# Side-chain replacements in a minibinder against a HotDog ACOT-type domain-containing protein

Target sequence: MRQPGDISFRTRKWVKPEDLNANGTLFGGSLLRWIDEEAAIYAIVQLGNRRAVTKYMSEIEFVSSAVEGDLIEMGLTATRFGRTSLTMRAQVRNMITRELILSIDKIVFVSLDENGEPVPHGYTEITYDRDRIPAPTSPRRPQL

Starting binder sequence: EIDWDRYDVLFIVLNPAALRDDDDDDWFDFEEAAADPDIIIVKIRGGFSSADRPVPVFLRRKR

This is the structural model for those sequences.
């Protein structure tokens, strides 16, 4: 059984007027879409596979609201490596007050092959580096 | 649009084809959920970069 590290809140958003529902609060749909995008990036880093897709999200709690002009931060961490899957949890909070806005305890990604079928990824533990993503193949011109 | 304040969001299923993976901890039974009279299923179109089809959202009214 693997114990994940604490969530690192590395992504920030400034709540804008277009992000609000009719009541002037951050629209839950926008928030969930932002998390799915961040989770996909995290899954690519962890699985080294750009074909990984979100299977589902569950254990979702909308704890508090955000309003126009709020600064919010989001973080994710892996909680389980399956054979073809990766499970993670996410939190969103006010950057200044640290008040929790949204908690998702289960976001599941599946590693897919080129035919769209689940494929084993071969990992059992979190990486904190970019060691699973292939380096760019195009050489860069040396500085000097 | 979903009134997120009045409902608990149980599941959001973005790619149901990926449910064919055989990890036990990732299992979800859509037939059981659809038969539960306390669960409401709403399909949301658009907004998720990882899905180009309507996304089923499983809801339960807050107590």
């Amino acid at each position: 059984m693997r114990q994940p590290g604490d969530i690192s809140f590395r992504t920030r958003k400034w709540v804008k007027p277009e992000d609000l529902n009719a009541n002037g609060t951050l629209f839950g749909g926008s928030l969930l879409r932002w998390i799915d995008e961040e989770a996909a990036i995290y899954a690519i880093v962890q699985l080294g596979n750009r074909r990984a897709v979100t299977k589902y999200m569950s254990e979702i709690e909308f704890v508090s609201s955000a309003v126009e002009g709020d600064l919010i931060e989001m973080g994710l961490t892996a909680t389980r490596f399956g054979r073809t899957s990766l499970t993670m949890r996410a939190q969103v909070r006010n950057m200044i007050t640290r008040e929790l806005i949204l908690s998702i305890d289960k976001i599941v990604f599946v590693s897919l092959d080129e035919n769209g079928e689940p494929v084993p990824h071969g990992y059992t533990e979190i990486t904190y580096d970019r060691d699973r993503i292939p380096a760019p193949t195009s050489p860069r011109r040396p500085q000097l | 649009e979903i009134d997120w304040d009045r409902y608990d969001v149980l599941f959001i299923v973005l790619n149901p084809a990926a449910l064919r993976d055989d990890d036990d901890d990732d299992w979800f039974d859509f037939e059981e959920a659809a038969a539960d009279p306390d669960i409401i299923i709403v399909k949301i179109r658009g907004g998720f970069s990882s899905a180009d089809r309507p996304v089923p959202v499983f809801l339960r009214r807050k107590r």

The target is a HotDog ACOT-type domain-containing protein, possibly a single domain of it. The site combines an exposed strand edge, running roughly from Val53 to Phe62, with a helix bearing Gly28, Gly29, Leu32, Arg33 and Asp36. The 63-residue starting binder pairs its backbone with that edge and extends toward target Val110 and Pro118.

All structures and binding outcomes described here come from computational prediction, and none has been measured. Each variant is compared with the template, meaning the best design up to that point.

## 1. What happens when W27D trades an aromatic ring for an acid?

Predicted binding is about the same, and the starting design remains the template. Binder Trp27 sits in a loop and only grazes target Tyr56, while the aspartate finds no lasting partner. Other contacts shift, including a new salt bridge from binder Asp24 to target Lys55. In this template, the large ring seems to contribute little.

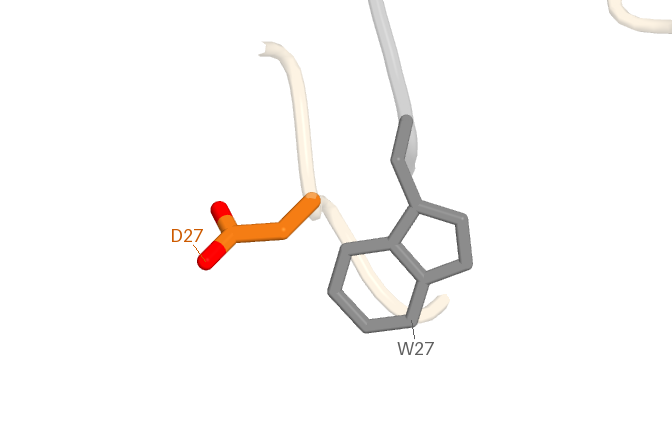
W27D with the old binder laid onto the new pose, old side chain gray and new one orange; target residues, blue in close-ups, are too distant to be drawn here. Each close-up shows one of several predicted models, with close polar atoms joined by dashes; the text follows the consensus of the predictions, so the two can differ.

## 2. How does F11A, in the binder's first strand, affect the complex?

The replacement is predicted to stabilize the complex, and this variant becomes the template. Binder Phe11 rests against target Tyr56 and Ser58, whereas alanine merely brushes Met57 and Ser58.

The gains appear elsewhere: binder Trp27 now meets target Arg80 and Thr87, and binder Leu14 reaches target Asp36, although the salt bridge between binder Asp21 and target Lys55 disappears. One possible reading is that the bulky ring keeps other parts of the binder from settling against the target.

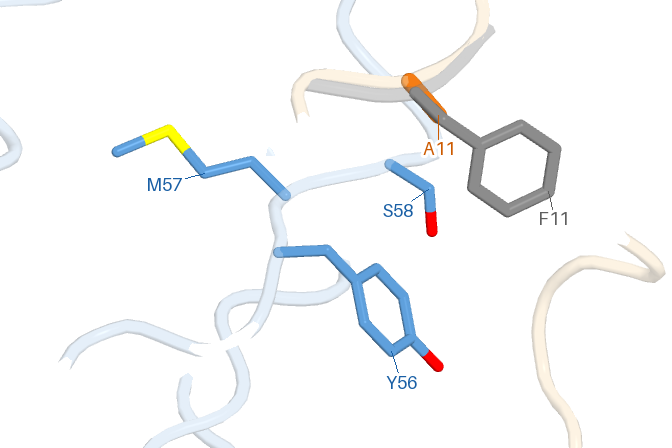
F11A beside target Tyr56, Met57 and Ser58.

## 3. What does L19E do in the binder's first helix?

Predicted binding is weaker, so leucine stays. Binder Leu19 lies against target Lys55, whose long hydrocarbon stem can suit a nonpolar neighbor. Glutamate could in principle pair with the lysine's charge, but it touches target Pro118 instead. Binder Leu14 also loses its contacts with target Asp36 and Met57. The likely cost is lost nonpolar packing, which new hydrogen bonds from binder Ser49 and Ser50 do not appear to repay.

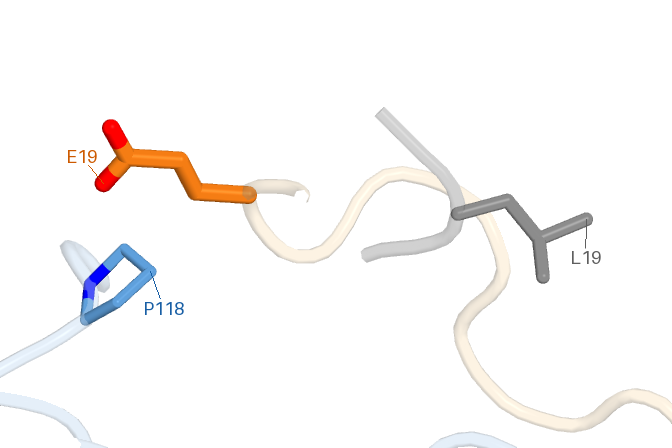
L19E near target Pro118, with the old binder laid onto the new pose.

## 4. Does the hydroxyl added by F30Y matter?

It does: the variant underperforms in silico and is set aside. Phe30, in the binder's second helix, leans on target Tyr56, but tyrosine holds no steady contact with the target. Binder Leu14 and Trp27 lose contacts too, while a few others form. The hydroxyl may be hard to accommodate where a plain ring fits, since a polar group pays a price for leaving water without finding a partner.

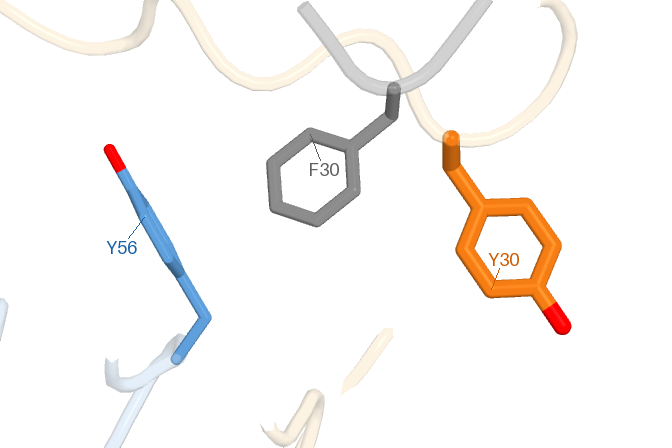
F30Y shown with target Tyr56.

## 5. How does the design fare with the larger side chain of A18L?

A18L is predicted to boost binding and joins F11A in the template. In the binder's first helix, Ala18 touches only target Lys55. Leucine keeps that contact, adds a hydrogen bond from its backbone to Lys55, and reaches target Val110 and Pro118. These residues offer a largely nonpolar surface, and covering it plausibly outweighs the contacts that binder Leu14, Asn15 and Asp21 give up.

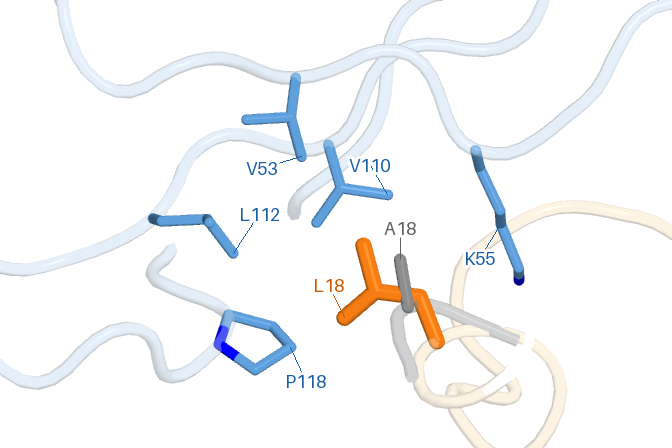
A18L among target Val53, Lys55, Val110, Leu112 and Pro118.

## 6. What follows when W4F substitutes a smaller ring?

Computed binding is essentially unchanged, and the template keeps Trp4. This binder loop residue lies across target Gly28, Leu32 and Phe62. Phenylalanine retains Gly28 and Phe62 but lets go of Leu32, while binder Asp24 gains a salt bridge to target Arg80. The full breadth of tryptophan does not appear necessary here.

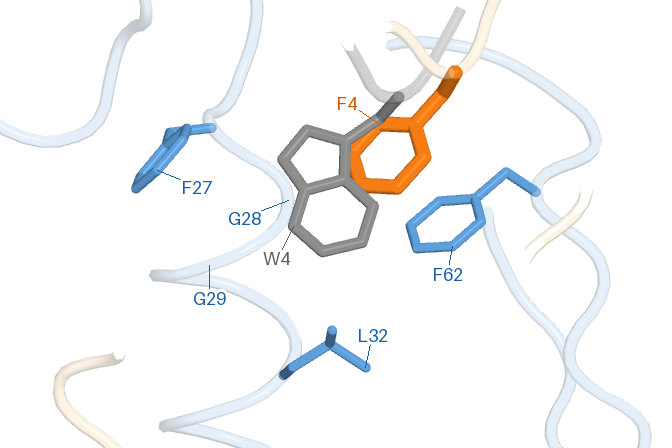
W4F with target Phe27, Gly28, Gly29, Leu32 and Phe62.

## 7. What comes of giving a loop glycine a side chain with G46F?

This variant outperforms the template in silico and takes its place. Binder Gly46 has no stable contact with the target. Phenylalanine settles against Gly29 and Leu32 of the target helix, and its backbone forms a hydrogen bond to target Arg33. Nearby, binder Phe48 gains contacts with target Arg33 and Asp36.

A glycine in a helix leaves an open patch where a flat ring can lie, which may be why phenylalanine suits this spot.

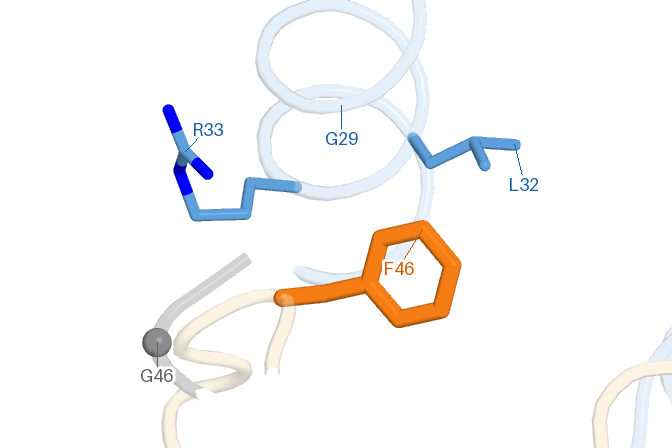
G46F next to target Gly29, Leu32 and Arg33.

## 8. And what of G47Q, at the neighboring glycine?

The replacement is computed to be neutral and is not carried forward. Glycine and glutamine alike only skim target Arg33, so the longer polar side chain adds no firm interaction. Binder Ile12 picks up a contact with target Leu32, without any evident effect on the outcome.

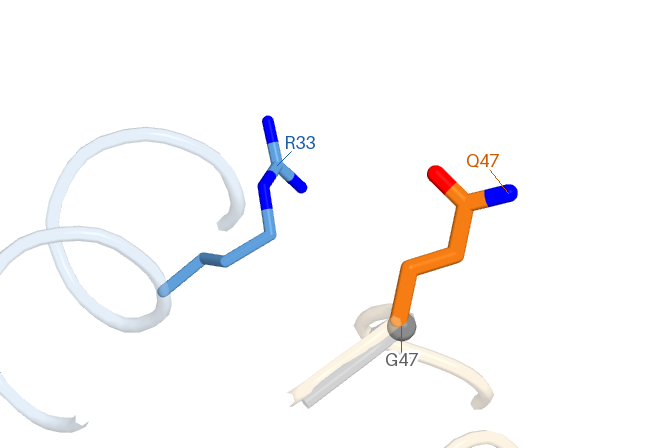
G47Q alongside target Arg33.

## 9. How does the interface respond to a polar ring from L14H?

L14H is predicted to destabilize the complex, and Leu14 is retained. Just past the binder's first strand, leucine nestles against target Thr54 and Met57 while its backbone pairs with that of Lys55. Histidine preserves all of this, touches target Tyr56 and forms a hydrogen bond to target Asp36.

The local contacts therefore do not explain the result. Burying a polar ring may be costly, or the cause may lie along the strand, where binder Leu10 loses its backbone hydrogen bond with target Glu59 and binder Val13 parts from target Tyr56.

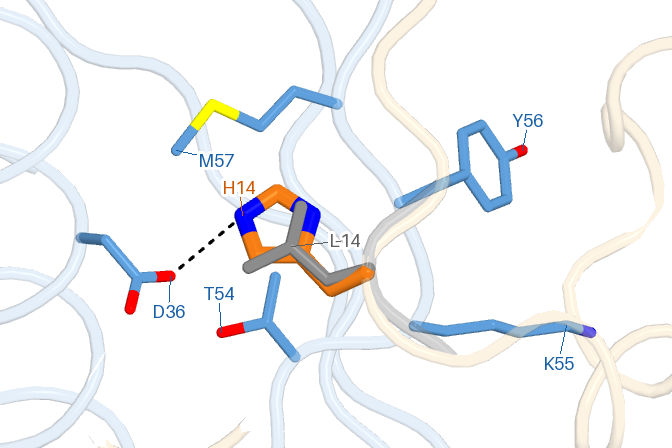
L14H amid target Asp36, Thr54, Lys55, Tyr56 and Met57.

## 10. What is the effect of moving a branch point with L18I?

The change is computed to be unfavorable, so the template keeps leucine. Isoleucine maintains the backbone hydrogen bond to target Lys55 and the contacts with Lys55 and Val110, but no longer engages Pro118. Binder Trp4 and Val13 also lose contacts, with target Leu32 and Tyr56 respectively. Because the two side chains are equal in size and similarly nonpolar, shape is the likely distinction: leucine branches farther from the backbone and seems to span this patch better.

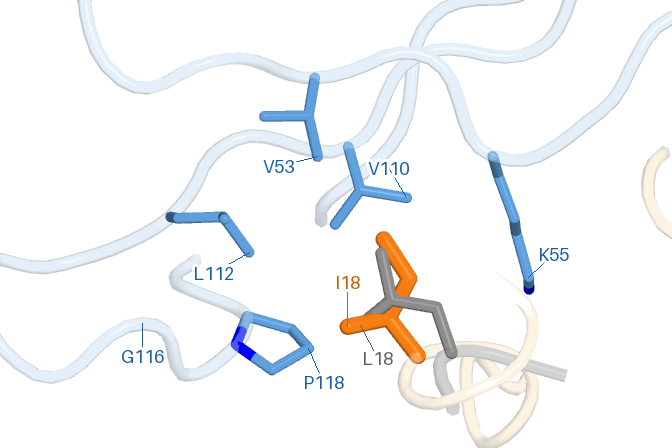
L18I with target Val53, Lys55, Val110, Leu112, Gly116 and Pro118.

## 11. Does removing a loop charge with D24A change anything?

Predicted binding holds level, and the template is unchanged. Binder Asp24 makes only glancing contact with target Arg80, and alanine has no steady partner. Binder Leu10 loses its backbone bond with target Glu59 here as well, which suggests that this loss alone is not enough to account for the L14H result.

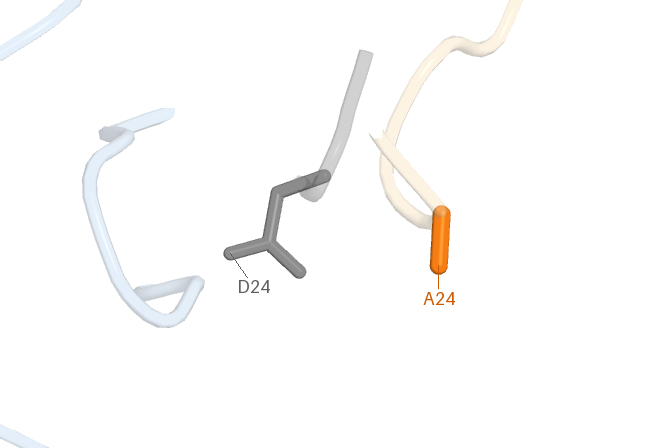
D24A with the old binder laid onto the new pose and no target residue near enough to draw.

## 12. Where does D21S leave the design?

It performs about as well as the template in silico and is not adopted. Asp21, in the loop after the binder's first helix, has only a faint contact with target Pro118 in this template. Serine lightly touches target Lys55 and Pro118, and binder Asp25 comes to rest on target Val108. With no salt bridge at stake, the charge appears dispensable.

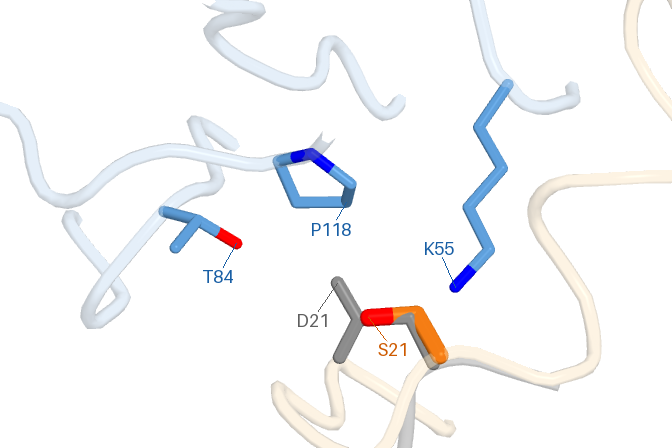
D21S near target Lys55, Thr84 and Pro118.

## 13. What if W4V removes the ring altogether?

The prediction shows no appreciable change in binding, so Trp4 again stays. Valine keeps the contact with target Phe62 but gives up Gly28 and Leu32. Meanwhile binder Val9 meets target Phe62 and binder Ile12 meets target Leu32. These nonpolar neighbors may compensate, and together with W4F the result points to a position tolerant of different sizes.

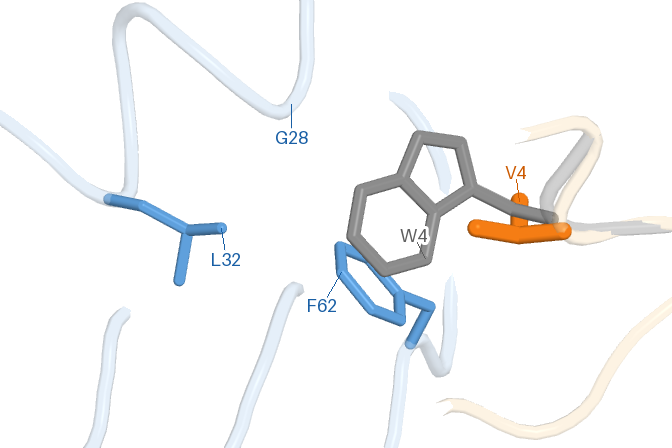
W4V beside target Gly28, Leu32 and Phe62.

## 14. How does W27Y compare, now that Trp27 lies against the target?

The two are comparable in predicted binding, and tryptophan is kept. In this template, binder Trp27 contacts target Arg80, Thr87 and Lys106, with a hydrogen bond to Thr87 and another from its backbone to target Tyr56. Tyrosine also bonds to Thr87 and lies against Thr87, Lys106 and Val108. Either aromatic side chain with a polar group seems to serve. W27D was made before these contacts formed, so it says little about aspartate in this setting.

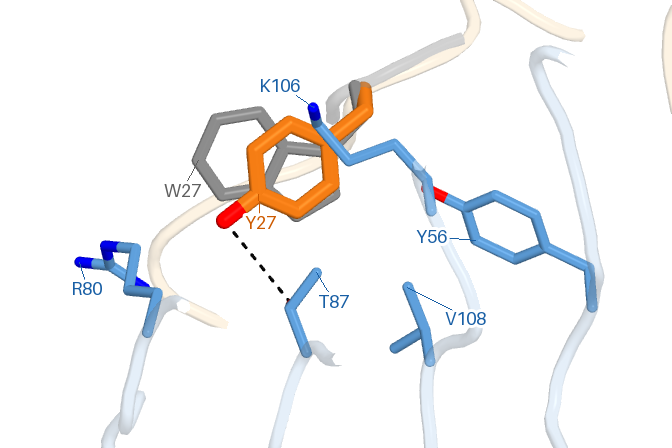
W27Y among target Tyr56, Arg80, Thr87, Lys106 and Val108.

## 15. What does the branched side chain of D21T bring?

It neither boosts nor diminishes predicted binding to any clear degree, and Asp21 remains. The aspartate's slight touch on target Pro118 gives way to no lasting contact for threonine, and the rest of the interface holds. As with serine, the result fits a position on the margin of the site.

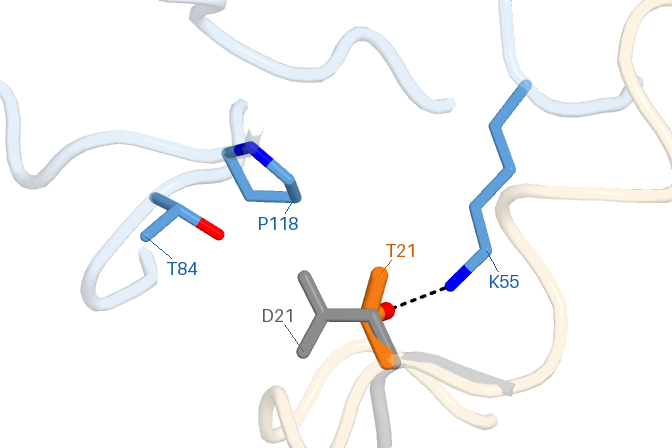
D21T shown with target Lys55, Thr84 and Pro118.

## 16. What happens when F46D places an acid near target Arg33?

F46D is predicted to diminish binding, and the template keeps Phe46. Aspartate forms no salt bridge with the arginine, and both the contacts with target Gly29 and Leu32 and the backbone hydrogen bond to Arg33 vanish. Farther away, binder Leu10 and Leu18 lose backbone hydrogen bonds to the target. Since neither glycine nor aspartate engages the helix, a sizable nonpolar surface is probably what counts here.

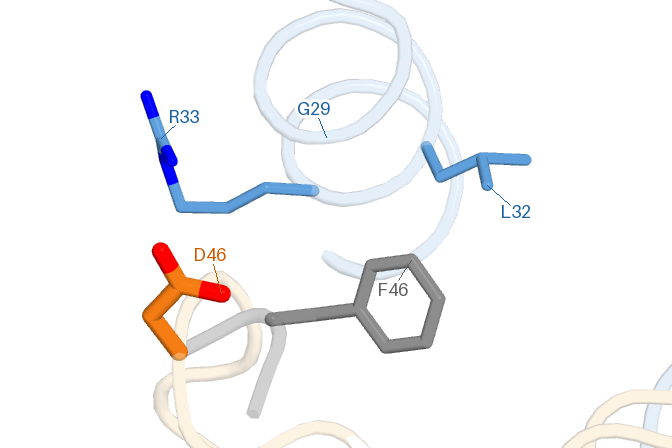
F46D next to target Gly29, Leu32 and Arg33.

## Which design ranks highest overall?

The best design carries F11A, A18L and G46F, and its predicted binding is far stronger than that of the starting design. Its interface is modelled with confidence.

Final binder sequence: EIDWDRYDVLAIVLNPALLRDDDDDDWFDFEEAAADPDIIIVKIRFGFSSADRPVPVFLRRKR

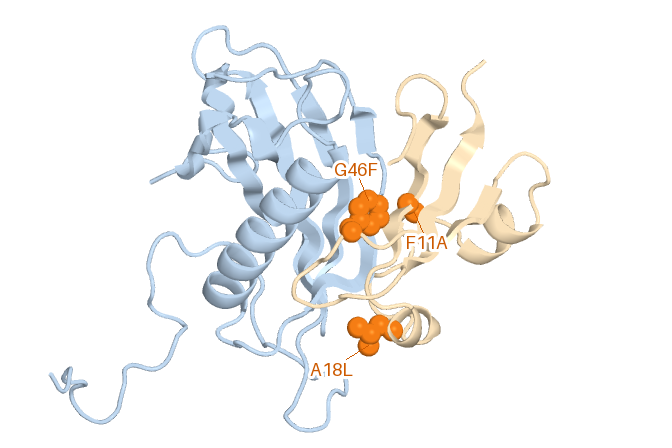
The whole final complex, with the target pale blue, the binder pale orange and the side chains that differ from the start as orange spheres.

## What does this target want from a binder?

The predictions favor backbone pairing along the target's strand edge, flanked by well-fitted nonpolar side chains. Binder Leu10 pairs with target Glu59, binder Ile12 with target Met57, and binder Leu14 and Asn15 with target Lys55. Along this stretch of the binder, a small alanine is preferred to phenylalanine at position 11, and leucine to histidine at 14.

On one flank, the models favor leucine at binder position 18, spanning target Lys55, Val110 and Pro118, with binder Leu19 also against the lysine. On the other, they favor phenylalanine at 46, covering the target helix together with binder Phe48. Binder Phe30 supplies a plain ring for target Tyr56, and either tryptophan or tyrosine at 27 can engage target Thr87. Binder position 4 accepts smaller nonpolar residues, while 21, 24 and 47 are indifferent to the replacements tried.

The predictions argue against acids at binder positions 19 and 46, despite the positive target residues nearby. They also disfavor histidine at 14, tyrosine at 30 and isoleucine at 18, so both the polarity and the shape of these side chains deserve care.